A lone tryptophan sits on a helix of the target, a DUF4168 domain-containing protein from the Bacteroidota/Chlorobiota group. It belongs to a mostly helical site where nonpolar patches lie among glutamines, arginines and aspartates. The binder is an antibody Fv, followed here through a ranked series of variants. All structures and binding effects described are computed predictions, not laboratory measurements.

Target sequence: MLLLVAAVSVTVASAQSNPSASLAPAPQQPVTIKPKMKLADVKAVANFIQGVELRGTEVDAYLDTRKVLMDASEAATKASKKDEDVVSVEMRLDQAQNLFTLMQRGSLKGAEAEKWREIVQSLQDAVKAEQDKKK

Starting design: VH: EVQLVQSGAEVKKPGASVKVSCKASGYTFTDFQIHWVRQAPGQGLEWIGGISPNYGSAIYRRKFQGRVTMTADTSTSTVYMELSSLRSEDTAVYYCARLQMLTFDYWGQGTLVTVSS VL: DVQVTQSPSSLSASVGDRVTITCRSSQSISYEQSSILLSWYLHKPGKAPQLLIYEASKRASGVPDRFSGSGSGTDFTLTISSLQPEDFATYYCMQFGGSQFTFGQGTKVEIK

Computed backbone of the complex, before any changes:
Amino acid sequence: MLLLVAAVSVTVASAQSNPSASLAPAPQQPVTIKPKMKLADVKAVANFIQGVELRGTEVDAYLDTRKVLMDASEAATKASKKDEDVVSVEMRLDQAQNLFTLMQRGSLKGAEAEKWREIVQSLQDAVKAEQDKKK
Amino acid sequence: EVQLVQSGAEVKKPGASVKVSCKASGYTFTDFQIHWVRQAPGQGLEWIGGISPNYGSAIYRRKFQGRVTMTADTSTSTVYMELSSLRSEDTAVYYCARLQMLTFDYWGQGTLVTVSS
Amino acid sequence: DVQVTQSPSSLSASVGDRVTITCRSSQSISYEQSSILLSWYLHKPGKAPQLLIYEASKRASGVPDRFSGSGSGTDFTLTISSLQPEDFATYYCMQFGGSQFTFGQGTKVEIK
Repeated sequence: MLLLVAAVSVTVASAQSNPSASLAPAPQQPVTIKPKMKLADVKAVANFIQGVELRGTEVDAYLDTRKVLMDASEAATKASKKDEDVVSVEMRLDQAQNLFTLMQRGSLKGAEAEKWREIVQSLQDAVKAEQDKKK
Repeated sequence: EVQLVQSGAEVKKPGASVKVSCKASGYTFTDFQIHWVRQAPGQGLEWIGGISPNYGSAIYRRKFQGRVTMTADTSTSTVYMELSSLRSEDTAVYYCARLQMLTFDYWGQGTLVTVSS
Repeated sequence: DVQVTQSPSSLSASVGDRVTITCRSSQSISYEQSSILLSWYLHKPGKAPQLLIYEASKRASGVPDRFSGSGSGTDFTLTISSLQPEDFATYYCMQFGGSQFTFGQGTKVEIK
């Protein structure tokens, strides 16, 4: 009785790790979204964000975002899509938010305004659609 | 549900450092940046900076450059803000907040940091 | 740095009153960017701030329709159409600009 109580209390704390490990939550996976935009707009936004000034700590996020756009453009061109065709650009949610931020930091000419608004709206629509799935 | 839960209140002397934690739950931690905002007594809200957990990269308001460090631990879904060389004017409630499309949609409960001699 | 100025700094009003708070940014940005970059927050003592309005005029989830936002360019307005007892709080606008977030100084709404 006495020996079991003292020894069991100390050793029982260690036993929890095995059941906890088997019940550990699965790693959260990145959410992806598929904003739709014209192929011409994919190309235009890739060019637009090249003009944004970056701090060194922002370079990796920028390059990943630009790569998403360039890869989508290349795939669409290989599939013989035309500039007016609507394409889906798959990206992680954090990449979509980084693109949105880069678009707000760039300088906007008046002639670019309608296209800029359309691209921003497509990003916002894709984020909203993903949020609505979770409700 | 989305929640941001912060560490408890701190009392520090001038010249010390404080490290405040913010644990996120209810969403995929790497999908959103976490930013920090403070409010000193009798004052308004003041943005300090933010961190992208996916890249581990942070941006800081110029006023805090050199005194603040933000880090993220994806294994615990936790962001840390460390403010060094504390002064009495750093006495404030510090909030973490989730960034969604350049707005702060969910906030932590706040952490009071008191700096006194 | 961007400066964001709210007015008034405080006001007193009765339940049922229409309340208007204004926010002016020192930074000139395009009209398309200015609306997207402006949001409004409510802050009560002892509680976390709460998002009310994003993109200048869109209500956040769960925000009553008595709250509305408007404006563009450098001038923005938050309106509470019929003030309720739970609406006494300090209200802040916030703008993204120059790669930073800037809050207005706040407007304290006190109920008579």

Numbering runs sequentially along each chain instead of following an antibody scheme. Binder residues are marked heavy or light, and all others belong to the target. Each trial modifies the running best, initially the starting design, and is compared with it.

In which direction does affinity move on changing heavy phenylalanine 29 to arginine and heavy phenylalanine 32 to glutamine? Downward; it is predicted to drop steeply. Both lie in CDR-H1, where heavy Phe32 rests against Leu93 and Gln97 and heavy Phe29 only grazes Gln28. The variant has no reliable placement on the target, so its contacts are unknown. Losing a nonpolar ring beside Leu93 is a plausible cost, but either substitution could be responsible.

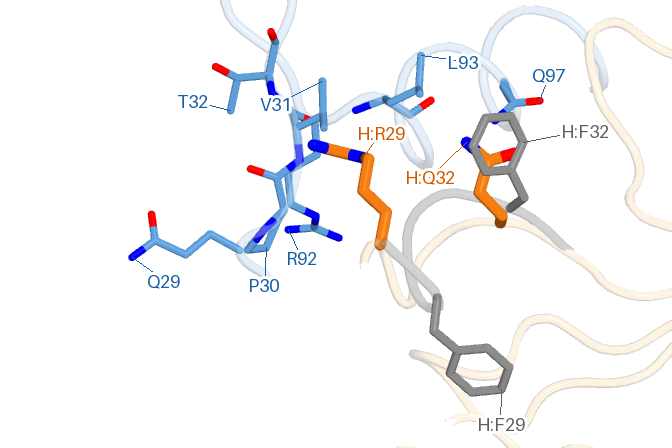
Heavy phenylalanine 29 to arginine and phenylalanine 32 to glutamine, overlaid on the earlier pose, with old side chains gray, new ones orange and target residues, including Val31, Leu93 and Gln97, blue. These views use one predicted model apiece and draw its polar contacts as dashes; the discussion ignores those that don't recur across predictions.

Would changing heavy asparagine 54 to phenylalanine and light serine 61 to aspartate give a stronger or weaker binder? Much weaker, by prediction. Heavy Asn54 in CDR-H2 hydrogen-bonds to Asp94, while light Ser61 in CDR-L2 has no lasting contact. No trustworthy complex emerges afterward. A phenylalanine side chain cannot supply that hydrogen bond, which may matter, although an indirect effect of the new light-chain charge remains possible.

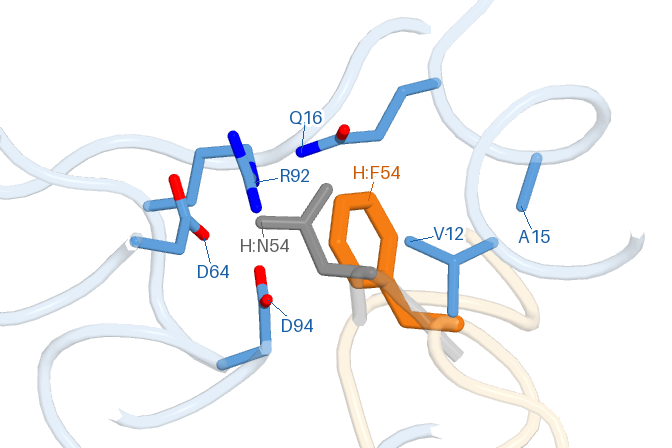
Heavy asparagine 54 to phenylalanine, near target Asp64, Arg92 and Asp94.

What happens to the bound state on changing heavy tyrosine 55 to leucine and light glutamine 33 to arginine? It is predicted to be greatly destabilised. Heavy Tyr55 in CDR-H2 lies against Asp60, Ala61 and Asp64 and hydrogen-bonds to Asp64 and Arg92. Light Gln33 in CDR-L1 bonds to the backbone of Met103, Gln104 and Gly106 while touching Leu108 and Trp116. The variant cannot be placed with confidence. Leucine lacks the hydroxyl and arginine is longer than glutamine, so both polar networks may suffer.

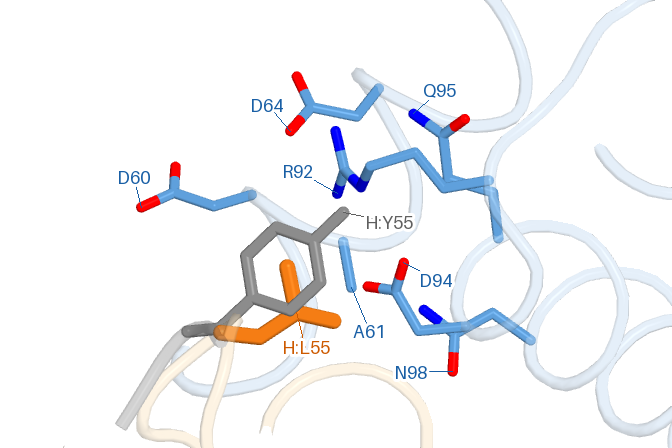
Heavy tyrosine 55 to leucine, overlaid on the earlier pose beside target Asp60, Ala61, Asp64 and Arg92.

How would binding shift with heavy tyrosine 27 to asparagine and heavy phenylalanine 32 to valine? It is expected to weaken sharply. Heavy Tyr27 in CDR-H1 merely brushes Gln28, whereas heavy Phe32 covers Leu93 and Gln97. The new arrangement is uncertain. Valine is nonpolar but may be too short to replace the ring, though its effect is not isolated here.

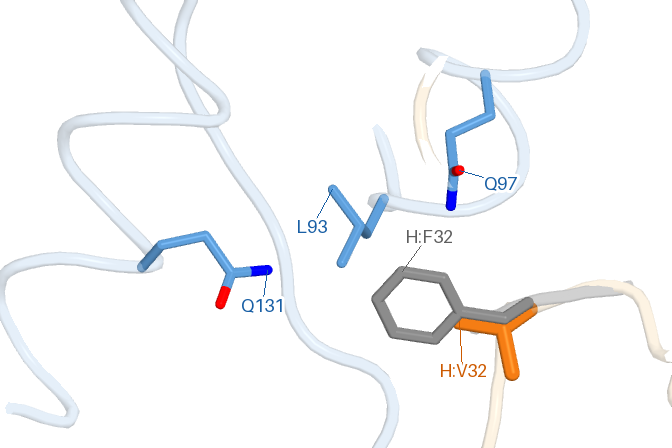
Heavy phenylalanine 32 to valine, overlaid on the earlier pose beside target Leu93, Gln97 and Gln131.

Does changing heavy phenylalanine 32 to glutamate and light serine 61 to glutamine compromise binding? Yes, predicted binding is badly compromised. Again there is no dependable pose. Light Ser61 has no regular partner to lose, so a charge replacing the ring beside Leu93 seems the likelier cause.

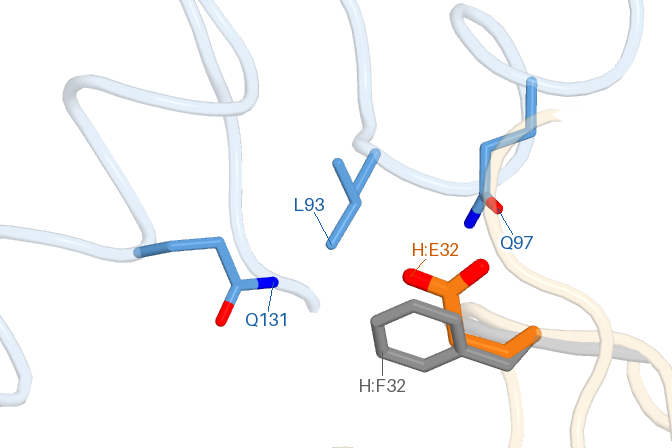
Heavy phenylalanine 32 to glutamate, overlaid on the earlier pose beside target Leu93, Gln97 and Gln131.

Take heavy aspartate 31 to phenylalanine with heavy leucine 99 to threonine: better binder, worse binder, or equivalent? A far worse predicted binder. Heavy Asp31 in CDR-H1 touches Val31 and Leu93, hydrogen-bonds to the Val31 backbone, and bonds through its own backbone to Gln97. Heavy Leu99 in CDR-H3 only skims Gln97. The variant settles into no convincing pose. A bulky ring may crowd this spot, or the threonine may alter how CDR-H3 is supported.

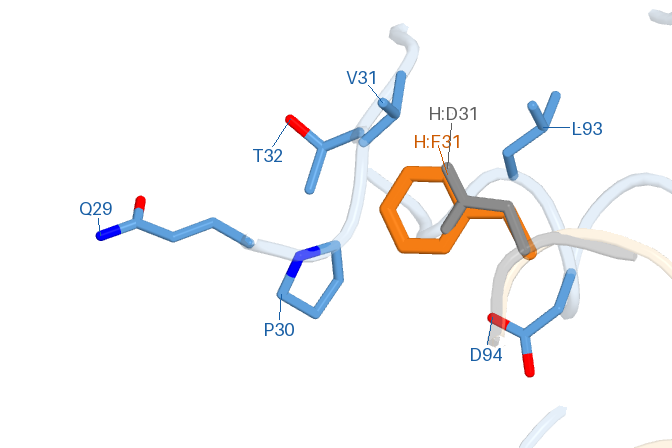
Heavy aspartate 31 to phenylalanine, overlaid on the earlier pose beside target Val31, Leu93 and Asp94.

Which way does affinity go with heavy aspartate 31 to serine and heavy asparagine 54 to tyrosine? Upward; predicted affinity rises, and both substitutions enter the running best. Heavy Ser31 gives up Val31 but keeps the Leu93 contact and the backbone bond to Gln97, and it removes a negative charge from beside Asp94. Heavy Tyr54 trades the hydrogen bond to Asp94 for one to Arg92 and lies against both. Elsewhere, heavy Thr28 reaches Val31 and the light Ser99 backbone bonds to Arg55. Less repulsion and broader packing may each contribute.

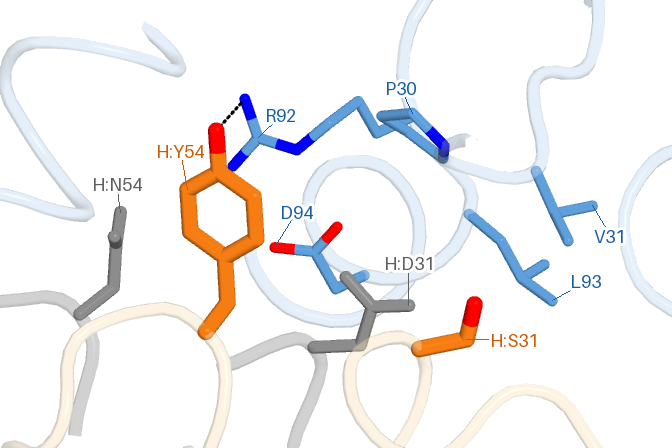
Heavy aspartate 31 to serine and asparagine 54 to tyrosine, with target Val31, Arg92, Leu93 and Asp94.

If you change light isoleucine 36 to tyrosine and light phenylalanine 96 to tyrosine, is the binder stronger or weaker? Stronger, as modelled, and both are carried forward. In the running best, light Ile36 in CDR-L1 touches only Trp116, whereas tyrosine spans Phe100, Gln104, Trp116 and Val120. Light Tyr96 in CDR-L3 meets Thr101 and Arg105 just as phenylalanine does, and light Glu32 gains contact with Leu108. Fuller coverage of the aromatic patch is the likelier explanation, though neither substitution is tested alone.

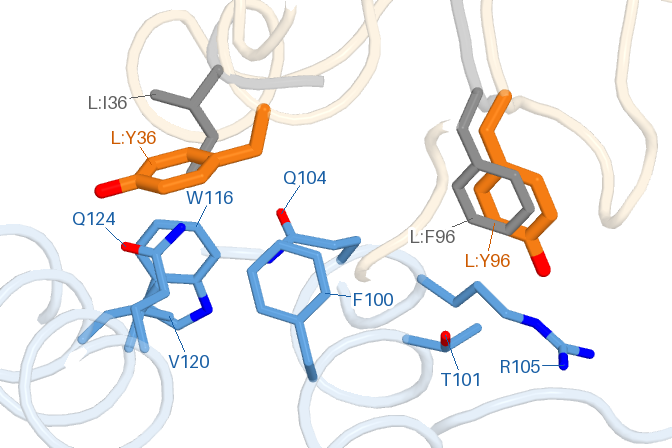
Light isoleucine 36 to tyrosine and phenylalanine 96 to tyrosine, with target Phe100, Thr101, Arg105, Trp116 and Val120.

How would you characterise the impact of heavy tyrosine 54 to histidine on the bound state? Its computed stability is about the same, so tyrosine stays. Histidine preserves the hydrogen bond to Arg92 and the packing against Arg92 and Asp94. Either ring seems adequate, perhaps because both offer a polar group that phenylalanine lacks.

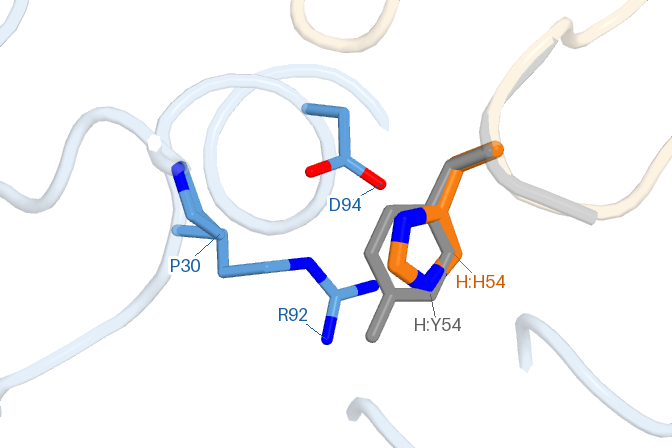
Heavy tyrosine 54 to histidine, with target Pro30, Arg92 and Asp94.

How would binding respond to heavy glutamine 100 to leucine? It is predicted to strengthen, and leucine joins the running best. Heavy Gln100 in CDR-H3 hydrogen-bonds to Gln131, while leucine loses that bond and makes only glancing contact with Gln97 and Val127. These contacts do not explain the gain.

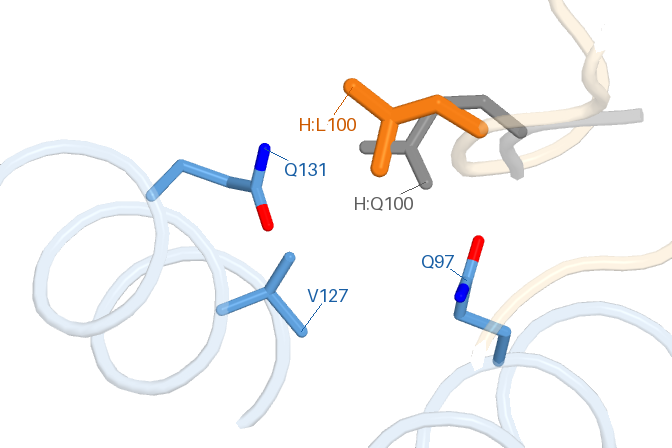
Heavy glutamine 100 to leucine, with target Gln97, Val127 and Gln131.

Is binding compromised by heavy serine 31 to aspartate and heavy leucine 100 to isoleucine? Yes, severely, according to the prediction. Heavy Asp31 touches Pro30 and regains the bond to the Val31 backbone, but it loses the Gln97 bond and again puts a like charge near Asp94. Heavy Ile100 presses against Val127 and Gln131, while heavy Thr28 leaves Val31 and light Tyr96 leaves Thr101. Repulsion, or isoleucine's branching close to the backbone, could be to blame.

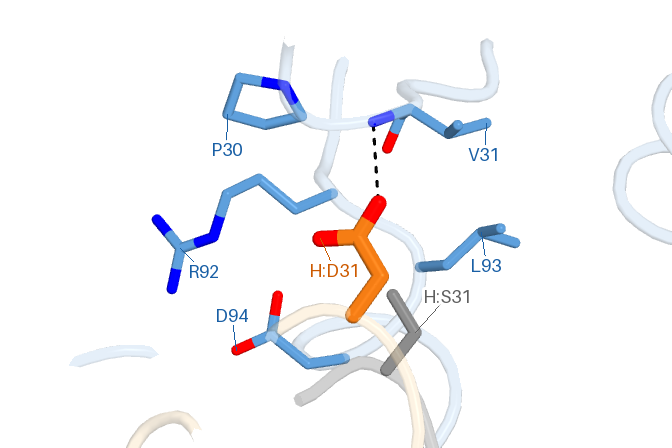
Heavy serine 31 to aspartate, with target Pro30, Val31, Leu93 and Asp94.

How do you rate heavy tyrosine 55 to valine with light glutamine 33 to tyrosine: better, worse, or equivalent? Far worse in predicted binding. Heavy Val55 retains only Ala61, losing the bonds to Asp64 and Arg92. Light Tyr33 still touches Leu108 and Trp116 but no longer bonds to the target backbone. The binder shifts, and heavy Ile59 parts from Arg55. Packing alone appears unable to replace these hydrogen bonds, though the two losses cannot be separated.

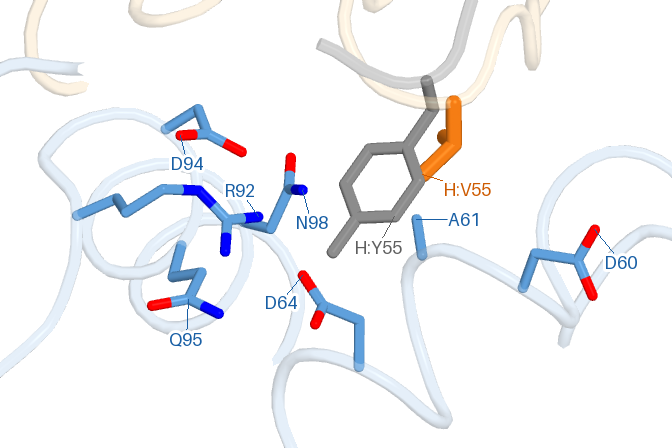
Heavy tyrosine 55 to valine, with target Asp60, Ala61, Asp64 and Arg92.

In which direction does heavy serine 31 to isoleucine move affinity? Downward; computed affinity falls a long way. Isoleucine keeps serine's contacts and adds Val31, yet the binder moves, so that heavy Tyr54 loses Asp94 and heavy Ile59 loses Arg55 and Glu58. This single substitution suggests that bulk here gains a local contact at the expense of CDR-H2.

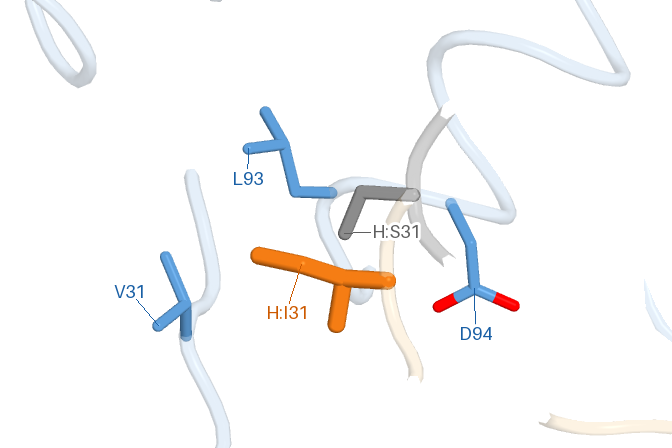
Heavy serine 31 to isoleucine, with target Val31, Leu93 and Asp94.

Would you call the binder stronger or weaker after heavy threonine 30 to isoleucine and heavy tyrosine 55 to leucine? Much weaker, as modelled. Heavy Thr30 in CDR-H1 lightly touches Gln28 and Asp94, while isoleucine finds no consistent partner. The binder adopts a different pose, with heavy Leu55 against Thr101 and Arg105, away from tyrosine's partners around Asp64. This fits an anchoring role for heavy Tyr55, although it is never changed alone.

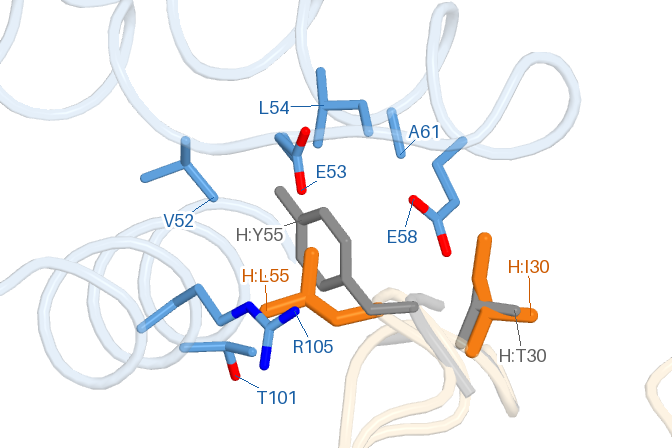
Heavy threonine 30 to isoleucine and tyrosine 55 to leucine, with the old binder overlaid on the new pose near target Glu58, Ala61, Thr101 and Arg105.

What does heavy methionine 101 to isoleucine do to the bound state? It is predicted to destabilise it greatly. Heavy Met101 in CDR-H3 nestles among Gln97, Phe100, Gln124 and Val127. Isoleucine keeps the backbone bond to Gln97 and the other neighbours, but stops packing against Gln97. As the pose slips, heavy Ser31 and heavy Phe32 also lose Gln97, and heavy Leu102 loses Thr101. New contacts from light Tyr96 to Gln104 and light Gly98 to Arg105 evidently do not compensate. The space probably suits a flexible, unbranched side chain.

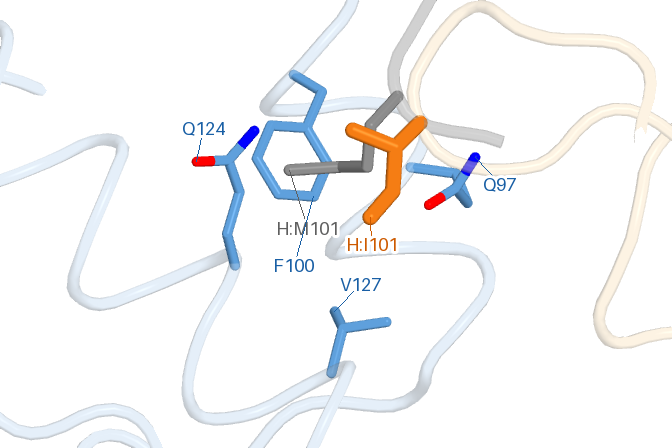
Heavy methionine 101 to isoleucine, with target Gln97, Phe100, Gln124 and Val127.

The overall best carries heavy Ser31, heavy Tyr54, heavy Leu100, light Tyr36 and light Tyr96. It is predicted to bind far better than the starting design, with a confidently modelled interface.

Final design: VH: EVQLVQSGAEVKKPGASVKVSCKASGYTFTSFQIHWVRQAPGQGLEWIGGISPYYGSAIYRRKFQGRVTMTADTSTSTVYMELSSLRSEDTAVYYCARLLMLTFDYWGQGTLVTVSS VL: DVQVTQSPSSLSASVGDRVTITCRSSQSISYEQSSYLLSWYLHKPGKAPQLLIYEASKRASGVPDRFSGSGSGTDFTLTISSLQPEDFATYYCMQYGGSQFTFGQGTKVEIK

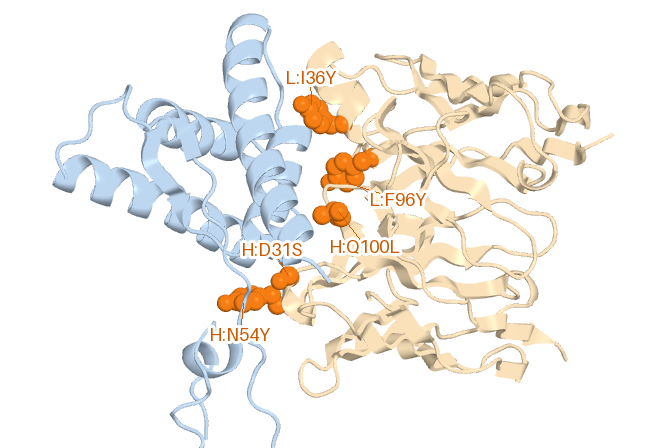
The whole final complex, with the target pale blue, the binder pale orange and side chains that differ from the start as orange spheres.

Against this target, the predictions favor flexible heavy Met101 between the helices bearing Phe100 and Val127, and leucine over glutamine at heavy 100. Heavy 31 does best small and uncharged beside Leu93 and Asp94, and heavy 54 suits a ring that can hydrogen-bond to Arg92, either tyrosine or histidine. On the less direct evidence of paired substitutions, they also favor heavy Phe32 against Leu93, heavy Tyr55 bonding to Asp64 and Arg92, light Gln33 bonding to the backbone around Gln104, and light Tyr36 across Phe100 and Trp116. They disfavor bulk or negative charge at heavy 31, isoleucine at heavy 101, removing the rings at heavy 32 and 55, and giving up the amide at light 33.